# Nanobody replacements against a RelE/StbE family toxin

Target, a type II toxin-antitoxin mRNA interferase from candidate phyla bacteria: MKRYLFVFSRHADRLFGKLQKNVQSRILKKLAEIQKLQNPLLHAKKLEGMVGRYSFRIGDYRVIVTKKENGQFLVLLILAVGHRKDVYEN

Starting nanobody (VHH): QVQLQESGGGLVQAGGSLRLSCTTSGLTSYILVISWFRQAPGEEREFVGAITLSFGITDYADSVKGRFTISRDNAKNTFYLQMNSLKTEDTAVYYCAALAEDPNNIFDATDYWGQGTQVTVSS

Predicted complex (target, then binder):
Amino acid sequence: MKRYLFVFSRHADRLFGKLQKNVQSRILKKLAEIQKLQNPLLHAKKLEGMVGRYSFRIGDYRVIVTKKENGQFLVLLILAVGHRKDVYEN
Amino acid sequence: QVQLQESGGGLVQAGGSLRLSCTTSGLTSYILVISWFRQAPGEEREFVGAITLSFGITDYADSVKGRFTISRDNAKNTFYLQMNSLKTEDTAVYYCAALAEDPNNIFDATDYWGQGTQVTVSS
Repeated sequence: MKRYLFVFSRHADRLFGKLQKNVQSRILKKLAEIQKLQNPLLHAKKLEGMVGRYSFRIGDYRVIVTKKENGQFLVLLILAVGHRKDVYEN
Repeated sequence: QVQLQESGGGLVQAGGSLRLSCTTSGLTSYILVISWFRQAPGEEREFVGAITLSFGITDYADSVKGRFTISRDNAKNTFYLQMNSLKTEDTAVYYCAALAEDPNNIFDATDYWGQGTQVTVSS
């Protein structure tokens, strides 16, 4: 079974750092739960018009990822994170 | 672009402890994840654990969970693998690896590997 790991890109890390602490905690907790699932991408929406991109929903927030294989594990590289009203603008 | 050097390997009795170091250099600000892997002779390379540089999230293989801990020196480009309650089954060459972002393409990230350090656990 492939091991999955959510990893923030440097851009997404900067965006995530601007969110309030309680929102950060909620997102990290949910990502940790999703990461342990057998196939985390079944819990994401595949984004139309954006090949290889997926969106996870955590309340009013969205986490946009792309999939990268890395030897013994599969990286879910977080490209953007933010409120659903703003996340697609950057 | 990123170089990694392991150290701290050696011979230790079962039940003992050992701390490995992974010193990183080069474009270290682009590192996203530091991982530890191990390989025993005739076996495939096995994931041991990882730490993300954002928020310090860790993950460990079930075989080492509760015995091994990954940590970071905040002031240095050095990561540690603390190995406690060692077993003969932990005998292997241990590698650190970095997943680093391409500064010119955020969709591209590359693995970099150290040369390995031998850990031998005797009964």

The site centers on target strands bearing R3, L5, V7, F8, F73, V75 and L79. Beside them lie helical R10, H11 and D13, and the stretch from K68 to N70. All three binder CDRs and part of the framework meet this surface. Numbering is sequential along each chain, with no antibody scheme applied.

All structures and binding outcomes here are computational estimates, and none has been measured. Each candidate is built on the incumbent, the best design so far, and only one that scores above it is carried forward.

## CDR2 and CDR3 along the target's strands

I57→Y, in CDR2, leaves computed binding about level. The isoleucine only grazes target L28, and the tyrosine finds no consistent partner, so this position seems peripheral.

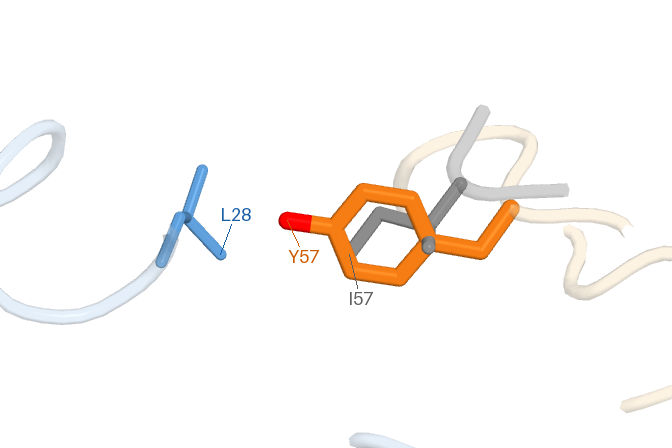
I57→Y near target L28, with the old side chain gray, the new one orange and target residues blue. Only one of the repeated predictions is pictured each time, with dashes for its possible hydrogen bonds; a bond that most other predictions lack is treated as absent in the text.

T52→I, also in CDR2, scores about the same as the incumbent. Threonine rests against target L5, whereas isoleucine only brushes target F6, and binder V33 loses L5 as well. The added hydrophobicity brings no closer fit.

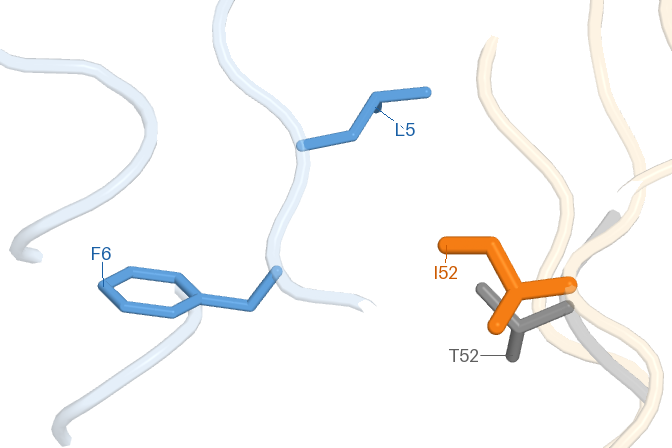
T52→I with target L5 and F6.

For D111→N in CDR3, the predicted effect is neutral. Asparagine keeps the hydrogen bond to target N70 and lies against that residue, suggesting that the charge is dispensable. Elsewhere, the backbone hydrogen bond between binder S29 and target R10 disappears.

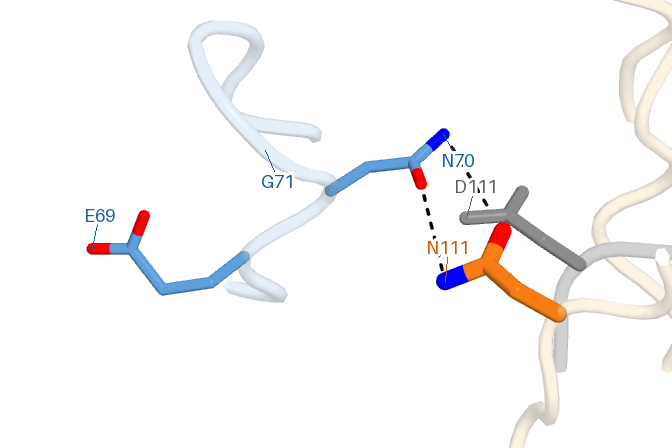
D111→N with target E69, N70 and G71.

A50→N makes little difference to computed binding. This CDR2 alanine skims target L5, and asparagine skims both L5 and F73. Neither hydrophobic side chain offers the amide a hydrogen-bond partner.

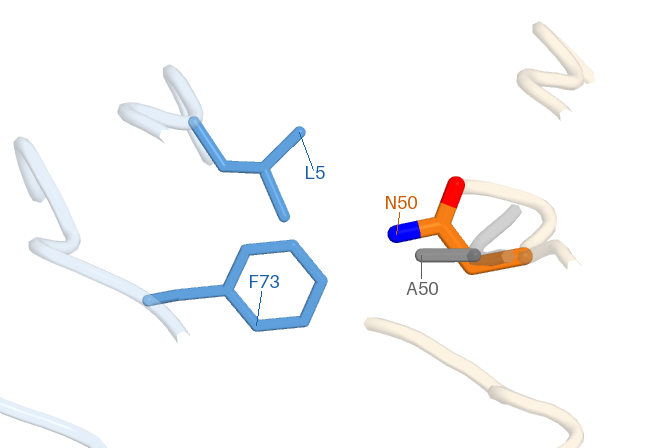
A50→N with target L5 and F73.

With D108→A in CDR3, computed binding holds steady. The aspartate has only a faint contact with target K68, and alanine has no lasting one. The opposite charges apparently contribute little in this design.

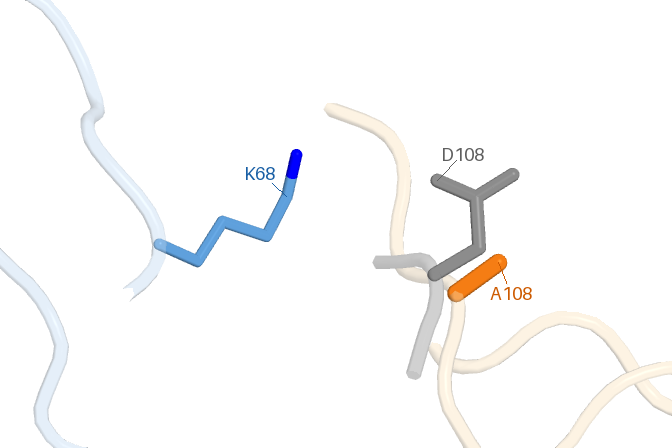
D108→A near target K68.

F107→L scores level with the incumbent. Both CDR3 side chains sit against target L79, and the leucine version adds a backbone hydrogen bond with target K68. An aromatic ring seems unnecessary for covering L79.

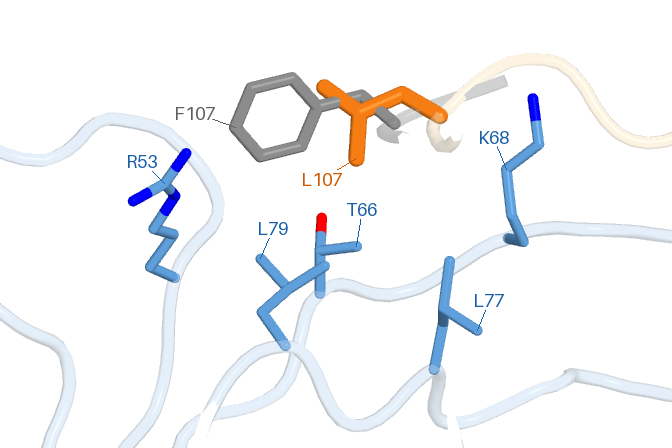
F107→L with target R53, T66, K68, L77 and L79.

Computed binding goes down with T52→F. Phenylalanine retains target L5 and reaches V7, but binder V33 loses L5 and the backbone hydrogen bond between binder R45 and target Q72 goes. Since the smaller isoleucine is tolerated, the ring may be too bulky, though the contacts alone do not establish that.

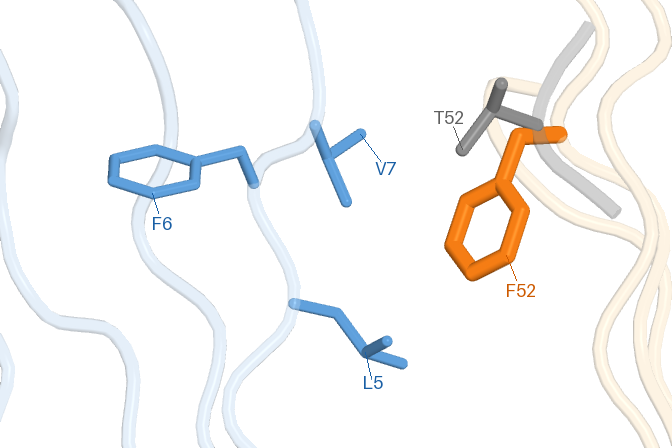
T52→F with target L5, F6 and V7.

F107→Y has no clear predicted effect. Tyrosine covers target L79 as phenylalanine and leucine do, and its hydroxyl gains no partner. The starting sequence remains the incumbent.

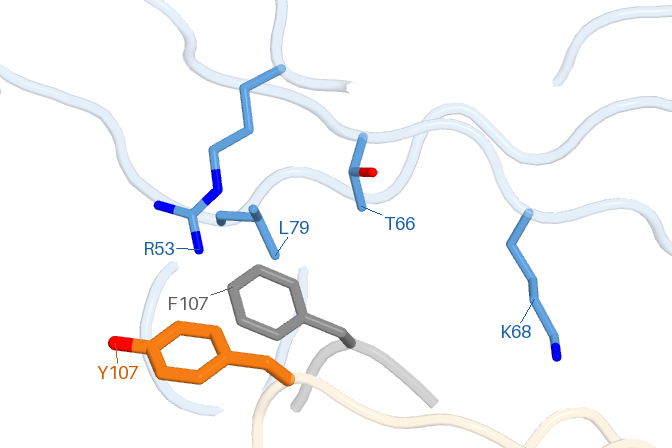
F107→Y with target R53, T66, K68 and L79.

## Around target R10, D13 and F73

The predicted effect of E101→H, in CDR3, is negative. Glutamate lies along target S9 and R10 and hydrogen-bonds to the R10 backbone, while histidine keeps only a glancing contact with R10. Binder S29 also loses its bond to R10, but D111→N tolerates that loss. The likelier cause is removal of the carboxylate, a good acceptor for a backbone NH and a complement to the nearby arginine.

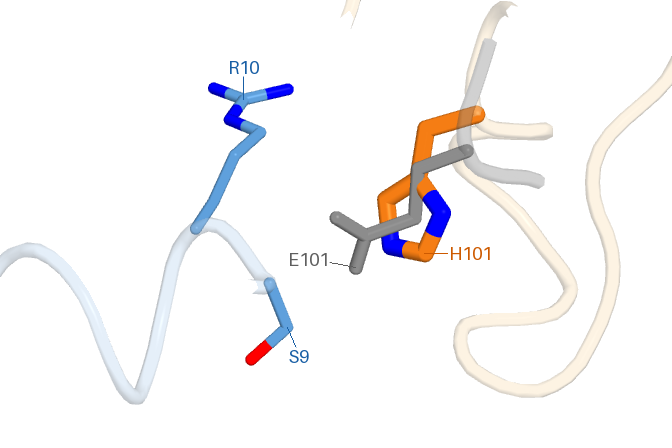
E101→H with target S9 and R10.

S54→K, in CDR2, leaves computed binding essentially unchanged. Serine contacts target F8 and hydrogen-bonds to D13, while lysine gives up F8 and forms a salt bridge with D13. Binder F37, A50 and D62 gain contacts with target N70, F73 and R3, respectively, but the V33–L5 and R45–Q72 contacts go. These gains and losses may cancel.

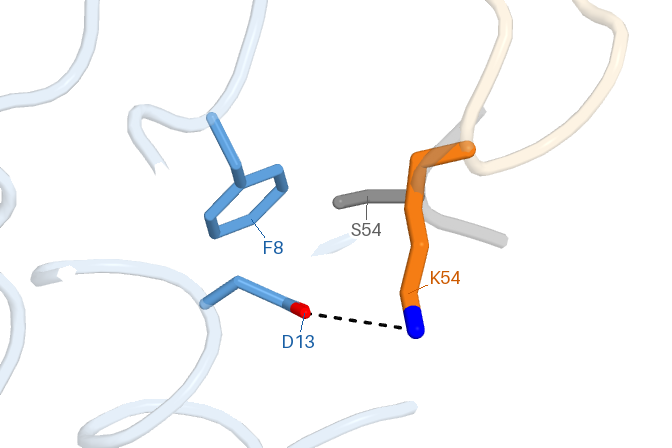
S54→K with target F8 and D13.

S35→V, in CDR1, scores above the incumbent. Serine hardly reaches target F73, whereas valine settles against the ring. A small hydrophobic side chain plausibly suits this spot, with binder F37 and F47 also meeting F73. The gain comes despite binder V33, R45 and F55 losing target L5, Q72 and L28, respectively. V35 is carried forward.

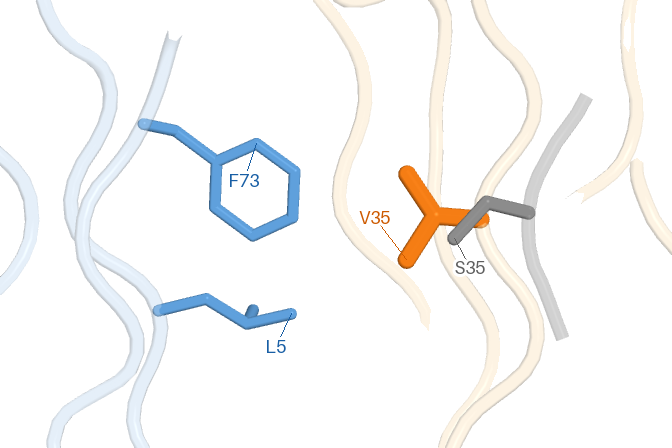
S35→V with target L5 and F73.

With S54→R, computed binding goes down. In the new incumbent, serine touches and hydrogen-bonds to target D13. Arginine makes a salt bridge there, and binder F55 regains target L28. These favorable-looking contacts do not explain the drop, and the incumbent keeps its serine.

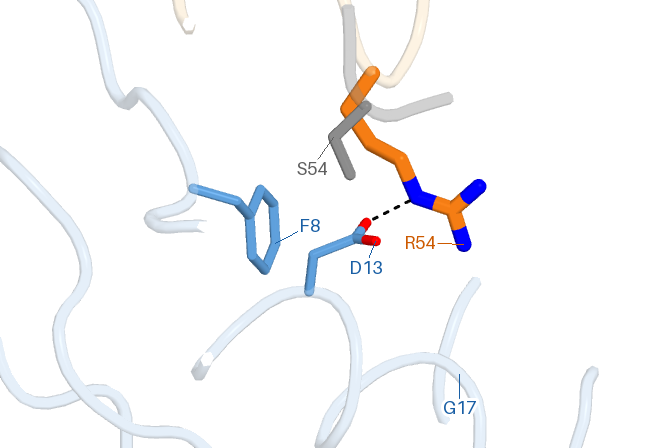
S54→R with target F8, D13 and G17.

The predicted effect of S29→D, in CDR1, is negligible. Serine now only skirts target R10, and aspartate does the same. No salt bridge forms despite the complementary charge, and the replacement is not kept.

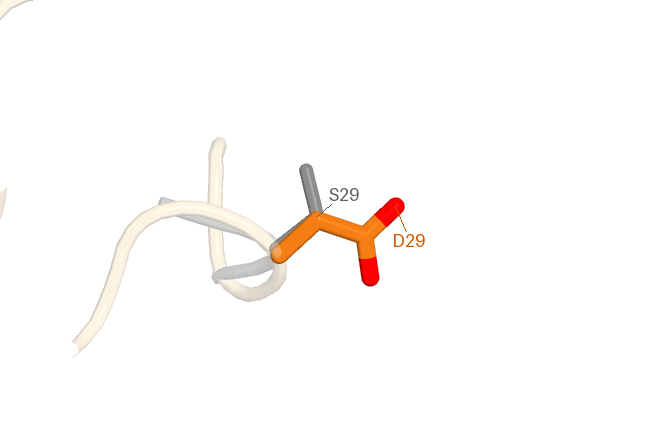
S29→D, with no target residue close enough to be drawn.

S54→E scores far below the incumbent. The serine hydrogen bond gives way to a carboxylate pressed close to target D13, and a new contact between binder F55 and D13 does not compensate. Charge repulsion is the likely reason. With lysine neutral on the earlier incumbent and arginine unfavorable on this one, no long, charged residue tried here improves on serine.

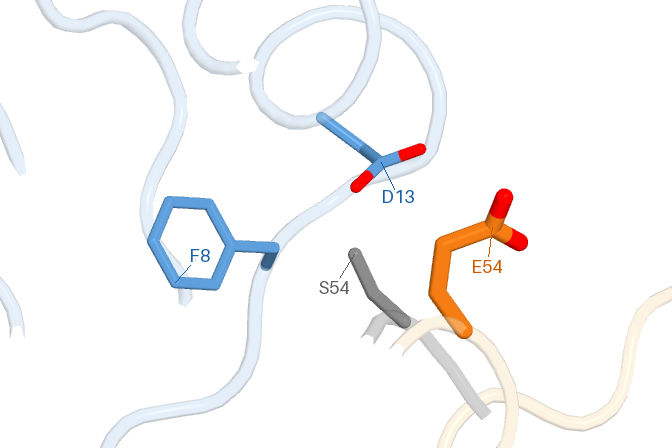
S54→E with target F8 and D13.

Computed binding falls sharply with L32→E in CDR1. Leucine nestles against target V7, S9 and R10. The glutamate version yields no reliable model of the complex, so its contacts cannot be read. Burying a charge in place of a hydrophobic contact is a plausible cause, even with R10 nearby.

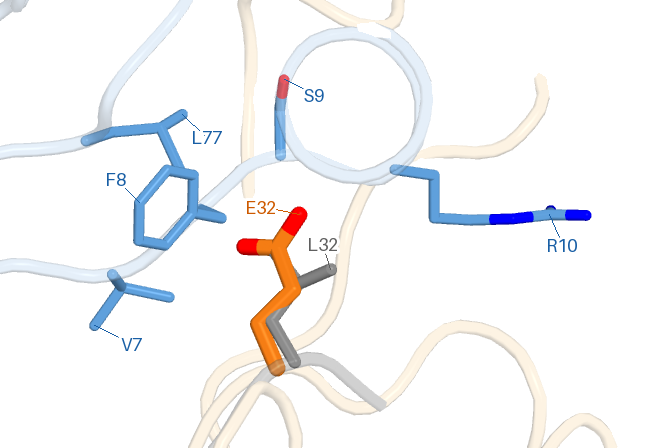
L32→E with target V7, F8, S9, R10 and L77.

## CDR3 near target H11 and K68 to V75

For I106→R, the predicted effect is positive. Isoleucine has no persistent contact with the target, while arginine extends to lie against target H11. Binder S54 also regains target F8. The longer, polar side chain probably helps by reaching surface that isoleucine leaves unused. R106 joins V35 in the incumbent.

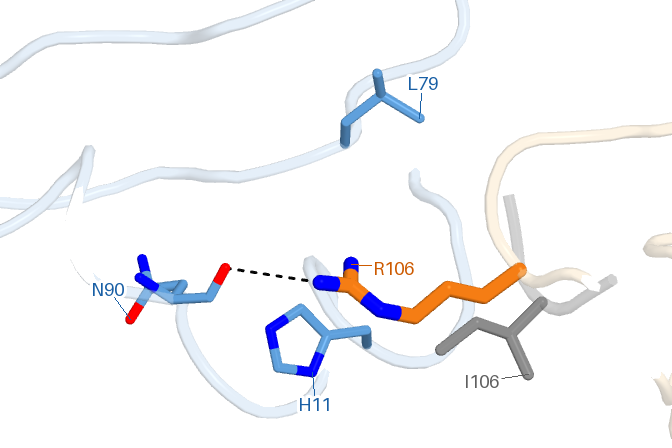
I106→R with target H11, L79 and N90.

D111→W sends computed binding up. At this stage the aspartate merely rests against target N70. Tryptophan spreads over target E69, N70, F73 and V75 and hydrogen-bonds to the E69 backbone. Binder L99 gains target K68, while binder L32 loses target V7. Because asparagine makes no difference on the starting design, the benefit probably comes from the indole's broad face and NH donor more than from removing the charge. W111 is kept.

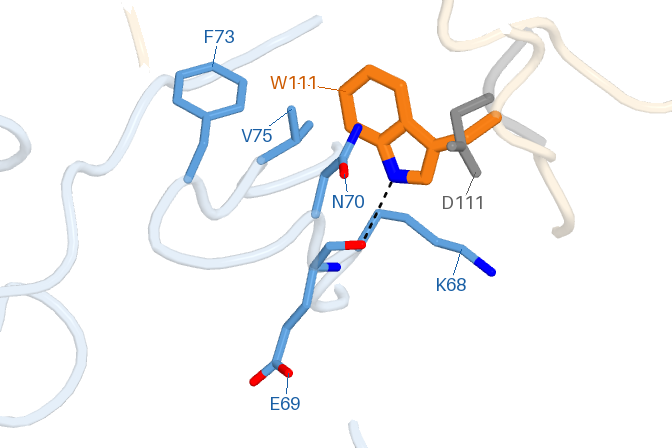
D111→W with target K68, E69, N70, F73 and V75.

## The assembled interface

The best design is S35→V + I106→R + D111→W. Its computed binding is far above that of the starting nanobody, and its interface is predicted with confidence.

Final sequence: QVQLQESGGGLVQAGGSLRLSCTTSGLTSYILVIVWFRQAPGEEREFVGAITLSFGITDYADSVKGRFTISRDNAKNTFYLQMNSLKTEDTAVYYCAALAEDPNNRFDATWYWGQGTQVTVSS

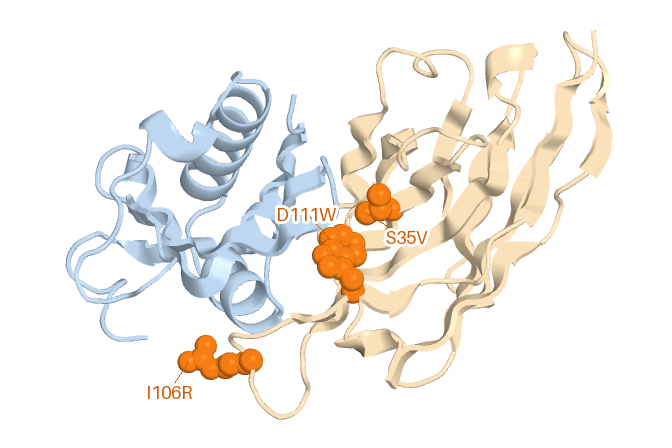
The whole final complex, with the target pale blue, the binder pale orange and the side chains that differ from the start shown as orange spheres.

## What the target asks of a binder

The predictions favor hydrophobic cover for the target's strands, especially around F73. Binder position 35 suits a small nonpolar residue, alongside framework F37 and F47. Position 111 suits a large aromatic that covers F73 and V75 and can donate a hydrogen bond to the E69 backbone. Position 107 accepts phenylalanine, leucine or tyrosine against target L79. Binder V33 on target V7, L99 on V75, and F55 on F8, F16 and L28 complete this surface in the model, though none of them is varied here.

On the polar side, the predictions favor glutamate at binder 101 for the backbone of target R10, and arginine at 106, which hydrogen-bonds to target H11 in the final model. That model also has salt bridges from binder D59 to target R3 and from binder D108 to target K68, although D108 is dispensable in the starting design.

The predictions also favor keeping leucine at binder 32, a modest side chain at 52 and serine at 54. The replacements to avoid most are acidic ones at 32 and at 54, the latter next to target D13. Phenylalanine at 52, arginine at 54 and histidine at 101 carry smaller predicted penalties. A new salt bridge alone is a poor guide here, as neither of those formed with target D13 raises computed binding.